The target is the quinol monooxygenase YgiN from Pseudonocardia.

Target sequence: MTTTQTPTTELIVFLPVKPEAREEFRAKLAAIAGHIVQEPAFVSASVHEDLHDPDTLVLREAWACSGADLLDQLARPYRAEYEATLSSMLKADRRIVFLTPPLATYEASGSAPQE

Starting minibinder sequence: SNNPNEVTKEELKRVFLEALEFGKEVREVAKREKEERDKDPELGKKLLAQFKSMKSQMSARISIIKQFASPAGDEESEEYKKILDEEDKINKAL

Co-folded model of the target and the binder:
Amino acid sequence: MTTTQTPTTELIVFLPVKPEAREEFRAKLAAIAGHIVQEPAFVSASVHEDLHDPDTLVLREAWACSGADLLDQLARPYRAEYEATLSSMLKADRRIVFLTPPLATYEASGSAPQE
Amino acid sequence: SNNPNEVTKEELKRVFLEALEFGKEVREVAKREKEERDKDPELGKKLLAQFKSMKSQMSARISIIKQFASPAGDEESEEYKKILDEEDKINKAL
């Protein structure tokens, strides 16, 4: 991370995987995840299924860089094969949703917030 | 200020220019694939895979740019319109 004080950028990614590509896609995603976790700006990610459409994967990601700087991550050479095969494995284009910083955060009432 | 993490005008301009240059590269790969596919099929296959990879990256760049341009009020800018034009050209390059 070369820029200090850069805010955390959060995003959600929807990946509507074709049923016949389910296993191949998950393997390719895991392969690039092995590289992604080493990126200086990477904070966290989790992979979920949509309960009502289990072939749709939903990623929750957090990065310690600006949204504009995240575009550099798309250009990483280790993504090239994954990107080349996305159109054959997905039913529709992936949807990438960038989130603002939280407008509000609520914690369970059992937490003891500091005044 | 309510959005301290907003993409700045300078960052947005950089992102637009980088996407435009990348889009030109995508179209050049498509052009080269057409020139090579019949006379060097193995190179043609590599260029097709490269094109698919770059097109997928460009689609993600455009999706992200649309989200950044709306809050910044830049959806009517000439740079934004050029990026949409590049998307159309790339889709027709197949």

All structures and binding effects described here were predicted by computer, and none is an experimental result.

Trial 1 introduced A49F+A72H+N91L, which outperformed the starting design in silico. In the binder's second helix, A49 had only grazed the target's A84, whereas the larger phenylalanine lay against both E81 and A84. Binder positions 72 and 91 had no stable contact before or after. The ring was the likeliest source of the gain, although it was not tested alone. All three swaps entered the template, the best design so far and the base for further trials.

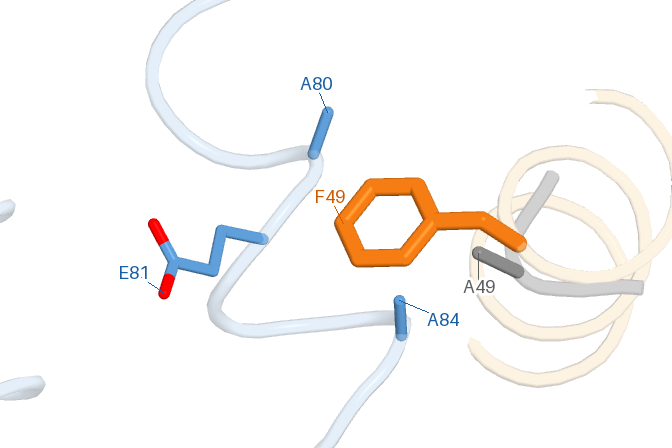
A49F near target residues A80, E81 and A84, with the old side chain in gray, the new one in orange and the target's residues in blue. In every panel, a dashed line is a polar contact in that particular model; some don't hold up in repeat predictions, and the text doesn't count them.

Trial 2, S53I+Q57W, was expected to reduce affinity sharply. In the second helix, binder S53 had hydrogen-bonded to the target's A80 backbone and nestled against A80, E83 and A84, while binder Q57 rested on target L74 and A75. The variant could not be placed on the target with confidence, so its contacts were unknown. Losing the hydroxyl or crowding a close fit could each have been responsible.

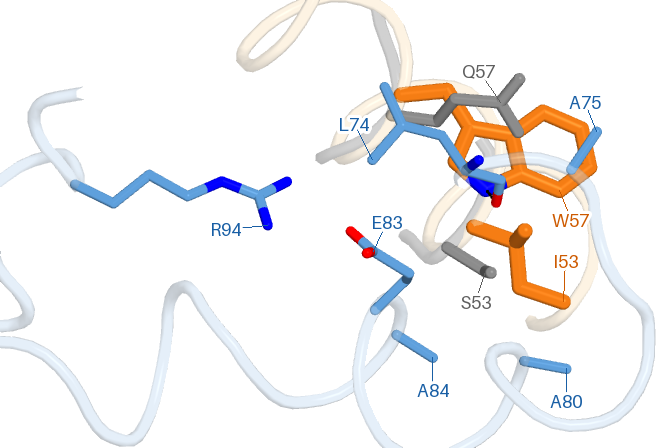
S53I and Q57W with target residues L74, A75, A80, E83, A84 and R94.

In trial 3, R14K+K52R+A60N proved far inferior by the score. Lysine at position 14, in the binder's first helix, failed to keep arginine's salt bridge to target D69. In the second helix, R52 touched target A84 as lysine had, and N60 stayed on target L74 while adding a hydrogen bond to R94. Binder N5, V7 and E11 also lost contacts. The new bond may not have repaid the cost of placing a polar amide against leucine, but the three effects could not be separated.

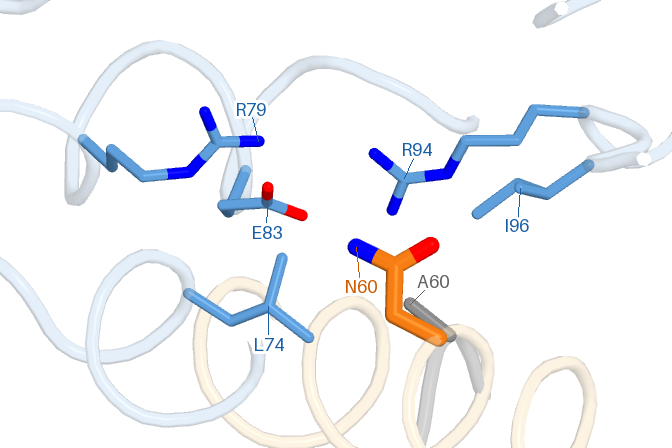
A60N with target residues L74, R79, E83, R94 and I96.

Trial 4 made the single swap P71R, and it was superior to the template by the score. Proline, at the end of the binder's second helix, had made no lasting contact, and arginine just reached T100 in a target loop. Meanwhile, binder V7 stopped touching target A68, and binder S53 no longer packed against A80. So faint a new contact hardly explained the gain, and freeing the backbone from proline's constraints may have helped. P71R was carried forward.

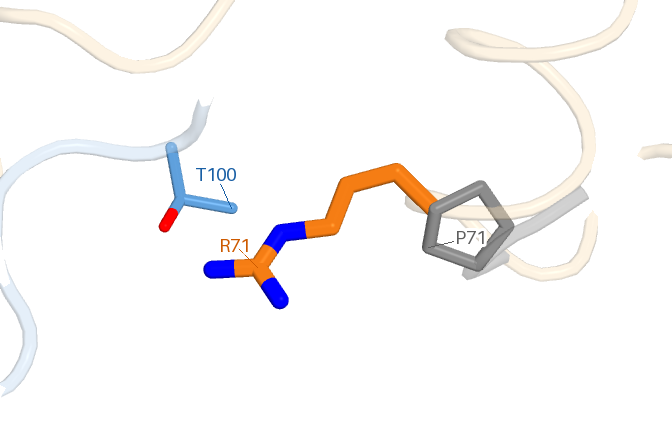
P71R beside target residue T100.

V7W, in trial 5, underperformed in silico. Valine in the binder's N-terminal loop had rested on target G67, and tryptophan covered both G67 and A68. Binder P4 gained contact with target P101, but binder F68 came away from G67 and binder S56 lost its hydrogen bond to the E83 backbone. The bulky ring seemed to gain surface at the expense of the fit elsewhere.

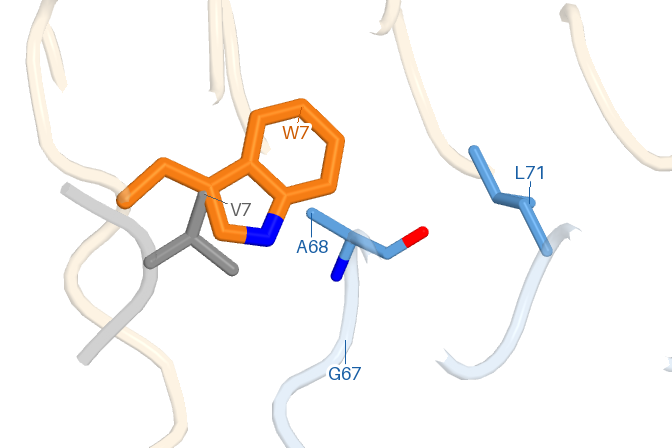
V7W with target residues G67, A68 and L71.

Trial 6 combined P4E+V7Y+I64W and was expected to reduce affinity. In the binder's opening loop, position 4 went from brushing target P7 to brushing Q5, and Y7 replaced valine's packing on target G67 with a hydrogen bond to its backbone. In the second helix, I64 had fitted against the target's hydrophobic L71, I96 and F98, of which tryptophan kept only L71 and F98. Other contacts came and went, including a loss between binder V15 and target L71. Either large ring might have disturbed the fit.

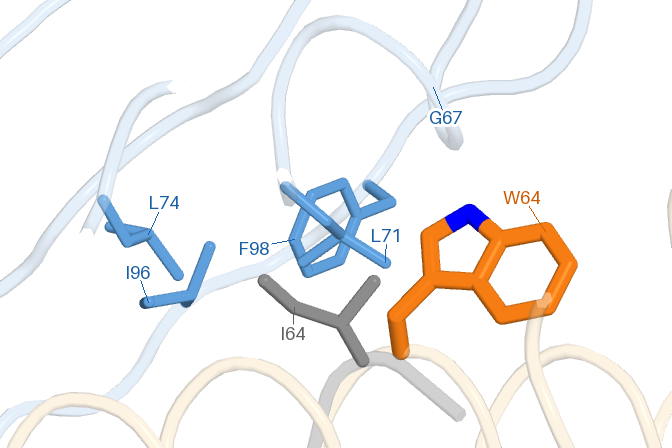
I64W with target residues G67, L71, L74, I96 and F98.

With R14F+F68Y, trial 7 underperformed by a wide margin in silico. Phenylalanine at binder position 14 could not form the salt bridge to target D69 and found no other partner. In the second helix, binder Y68 kept the contact with target F98 but lost G67, perhaps because its hydroxyl was hard to accommodate. Binder E11 also lost its hydrogen bond to target S66. Several neighbouring interactions thus went together, and neither swap could be blamed alone.

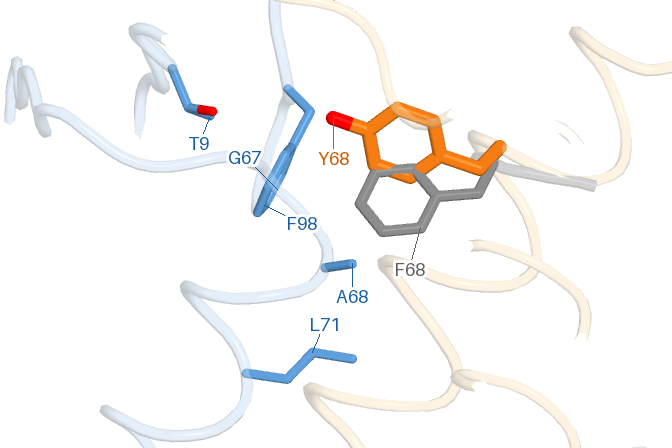
F68Y with target residues T9, G67, A68, L71 and F98.

Trial 8 tested D40N, which was about level with the template by the score. This binder loop position made no persistent target contact as either an acid or an amide, so removing its charge plausibly mattered little. The swap was not kept.

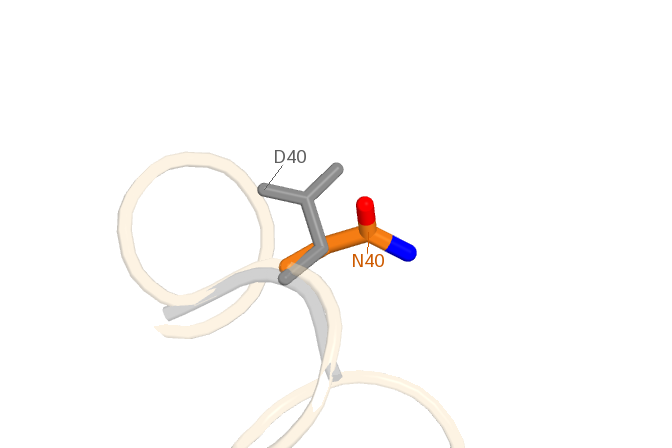
D40N, with no target residue close enough to be drawn.

For trial 9, M58Q+I90K was expected to enhance affinity. These swaps replaced hydrophobic side chains with polar ones in the binder's second and third helices, and neither position engaged the target before or after. Elsewhere, binder V7 regained target A68, binder F49 extended onto A80, and binder Q57 moved from A75 to E83, while binder S53 lost its packing on E83. Any benefit was presumably indirect, perhaps through a small change in how the helices sat. Both swaps joined the template.

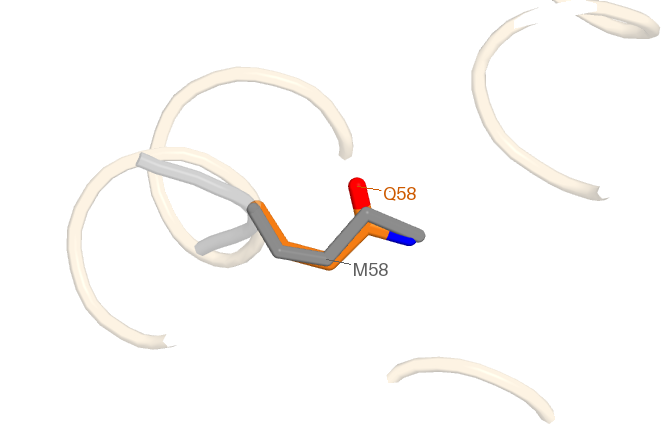
M58Q, with no target residue near enough to be shown.

The swap in trial 10, E11Y, was inferior by the score. Glutamate in the binder's first helix had hydrogen-bonded to target S66 and touched A68, although it lay near the like charge of D69. Tyrosine removed that charge and kept the A68 contact, but lost the bond. The binder's opening loop also rearranged, with N5 leaving target P7 and T8 for F98. The hydrogen bond and original loop position appeared to be worth more than relief from repulsion.

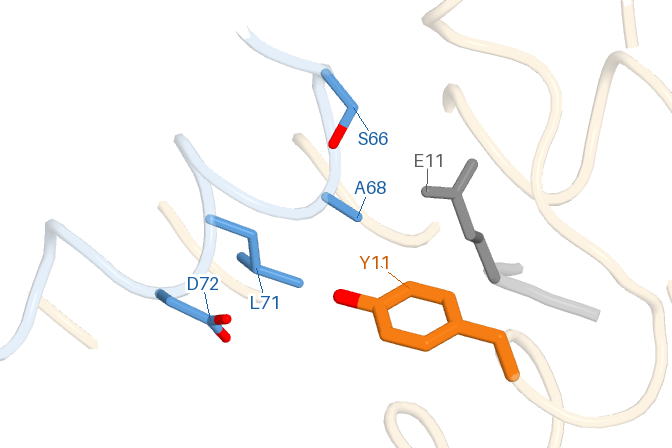
E11Y with target residues S66, A68, L71 and D72.

Trial 11 brought V7K+F49L+Q67R, and a large reduction in affinity was expected. Lysine at binder position 7 gave up valine's contacts with target G67 and A68. Leucine at binder position 49 reached only A84, where phenylalanine had also covered A80 and E81. In the second helix, binder Q67 had hydrogen-bonded to the backbone of both I96 and F98 in a target strand, but arginine held only I96. An amide can both donate and accept hydrogen bonds, which suits an exposed strand, whereas arginine's side chain only donates. With losses at all three sites, the cause remained unresolved.

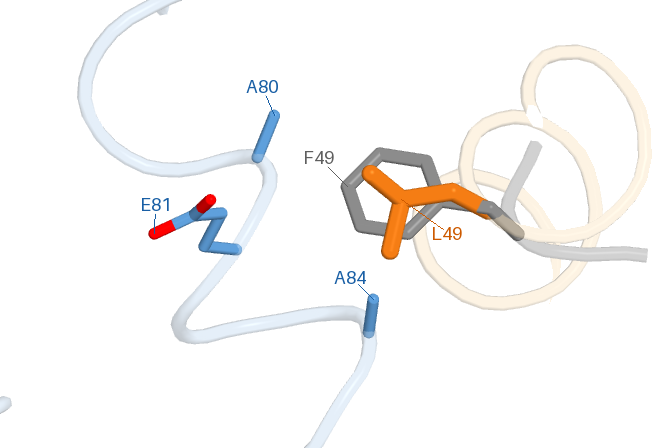
F49L with target residues A80, E81 and A84.

In trial 12, D40N+Q50E performed much like the template in silico and was not adopted. Neither the binder's loop position 40 nor its second-helix position 50 held a target contact in either form. Moving a negative charge between them apparently had little bearing on the interface.

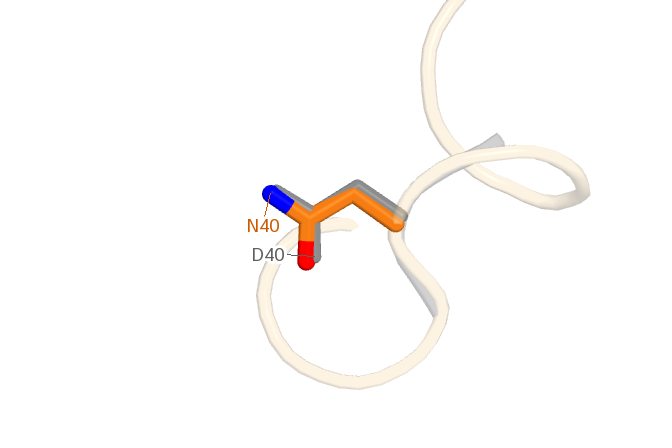
D40N, shown without target residues because none lies close enough.

Trial 13 placed K52W+Q57E+S63M along the binder's second helix and underperformed in silico. Tryptophan at 52 touched only target A84, as lysine had. Methionine at 63 settled against target R95 and I96, where serine had merely skimmed I96. Glutamate at 57 kept target L74 but traded E83 for A75, possibly because the two acids repelled each other. The extra packing by methionine was not enough to make the combination favorable.

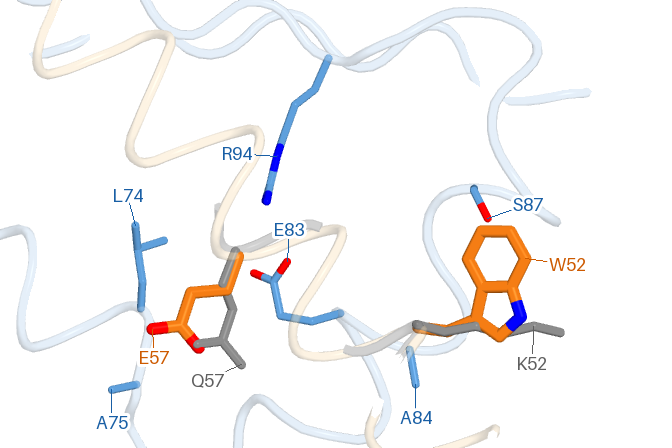
Q57E and K52W with target residues L74, A75, E83, A84, S87 and R94.

R14K+V15F, both in the binder's first helix, made trial 14 inferior by the score. Lysine again lacked the salt bridge to target D69, and phenylalanine touched the same target residues as valine, A68 and L71. The opening loop shifted too: binder P4 and N5 found new partners, while N5 left target P7 and T8 and binder E6 left P101. The larger ring may have displaced that loop, though its effect was not isolated.

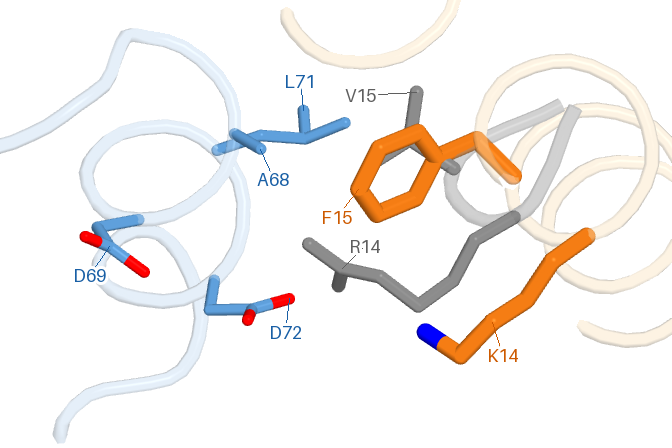
R14K and V15F with target residues A68, D69, L71 and D72.

Trial 15, E6F+F49Y+S56D, was expected to reduce affinity greatly. In the binder's opening loop, F6 lay on target F98 and T100 instead of P101, and in the second helix Y49 lost target A80. Binder S56 had hydrogen-bonded to both the acidic E83 and the basic R94 of the target. Aspartate formed a salt bridge with R94 and touched L86, but put a negative charge beside E83. A neutral hydroxyl probably suited this mixed pair better, although the other swaps may have contributed.

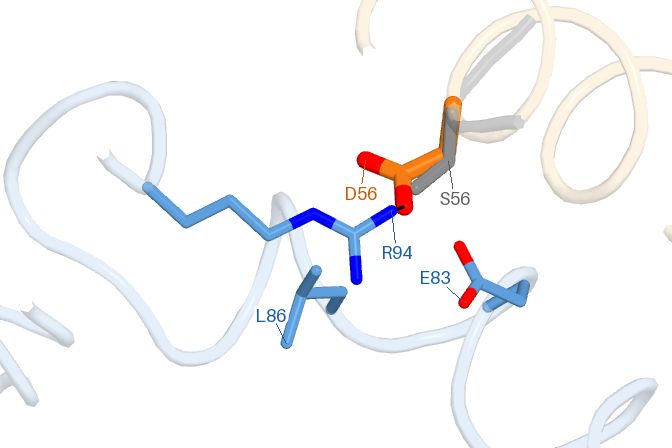
S56D with target residues E83, L86 and R94.

In trial 16, N5D+R14K+F49I was expected to leave affinity about unchanged. Aspartate at binder loop position 5 kept asparagine's contacts with target P7 and P101 and its hydrogen bond to the T8 backbone, and added packing on T8. Binder K14 lost the D69 salt bridge, binder I49 only grazed target A84, and binder V7 left A68. Either D5 compensated or these losses cost little. Neither the salt bridge nor the ring at 49 therefore looked indispensable, which cautioned against blaming them for earlier declines. The template stayed as it was.

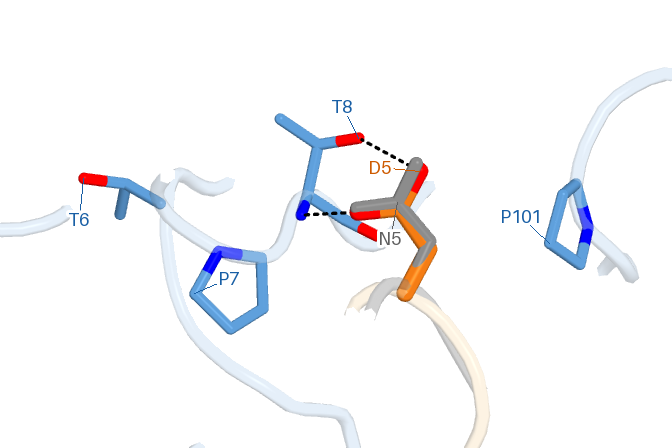
N5D with target residues T6, P7, T8 and P101.

The best design overall came from trial 9 and carried A49F+M58Q+P71R+A72H+I90K+N91L. It was far superior to the starting design by the score, and its interface was predicted with confidence.

Final sequence: SNNPNEVTKEELKRVFLEALEFGKEVREVAKREKEERDKDPELGKKLLFQFKSMKSQQSARISIIKQFASRHGDEESEEYKKILDEEDKKLKAL

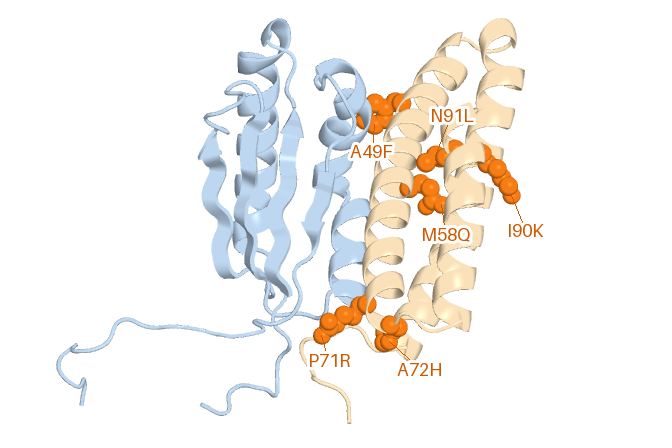
The final complex, with the target in pale blue, the binder in pale orange and the side chains that differ from the start as orange spheres.

For this target, the predictions favored a closely fitting second helix. It carried hydrophobic I64 and F68 against the target patch formed by G67, L71, I96 and F98, small A60 against L74, and the amide of Q67 along the target's strand backbone. Small hydroxyls at binder positions 53 and 56 met the target's A80 backbone and its E83 and R94 pair, with neutral Q57 beside them. Arginine at binder position 71, which rested on target T100 in the final model, was the only swap favored on its own. Phenylalanine at 49 and polar residues at the noncontacting positions 58 and 90 were favored within combinations.

Around target S66 to D69, the predictions favored compact valines at binder positions 7 and 15 and a hydrogen-bonding glutamate at 11. Arginine at 14 supplied a salt bridge that could be lost in at least one combination without an overall penalty, and either asparagine or aspartate at 5 held the target's T8 backbone. The clearest things to avoid were tryptophan at binder position 7 and tyrosine at 11, each unfavorable alone. Combinations that added bulk at 15, 53, 57 or 64, or put an acid at 56 or 57 near target E83, were also disfavored.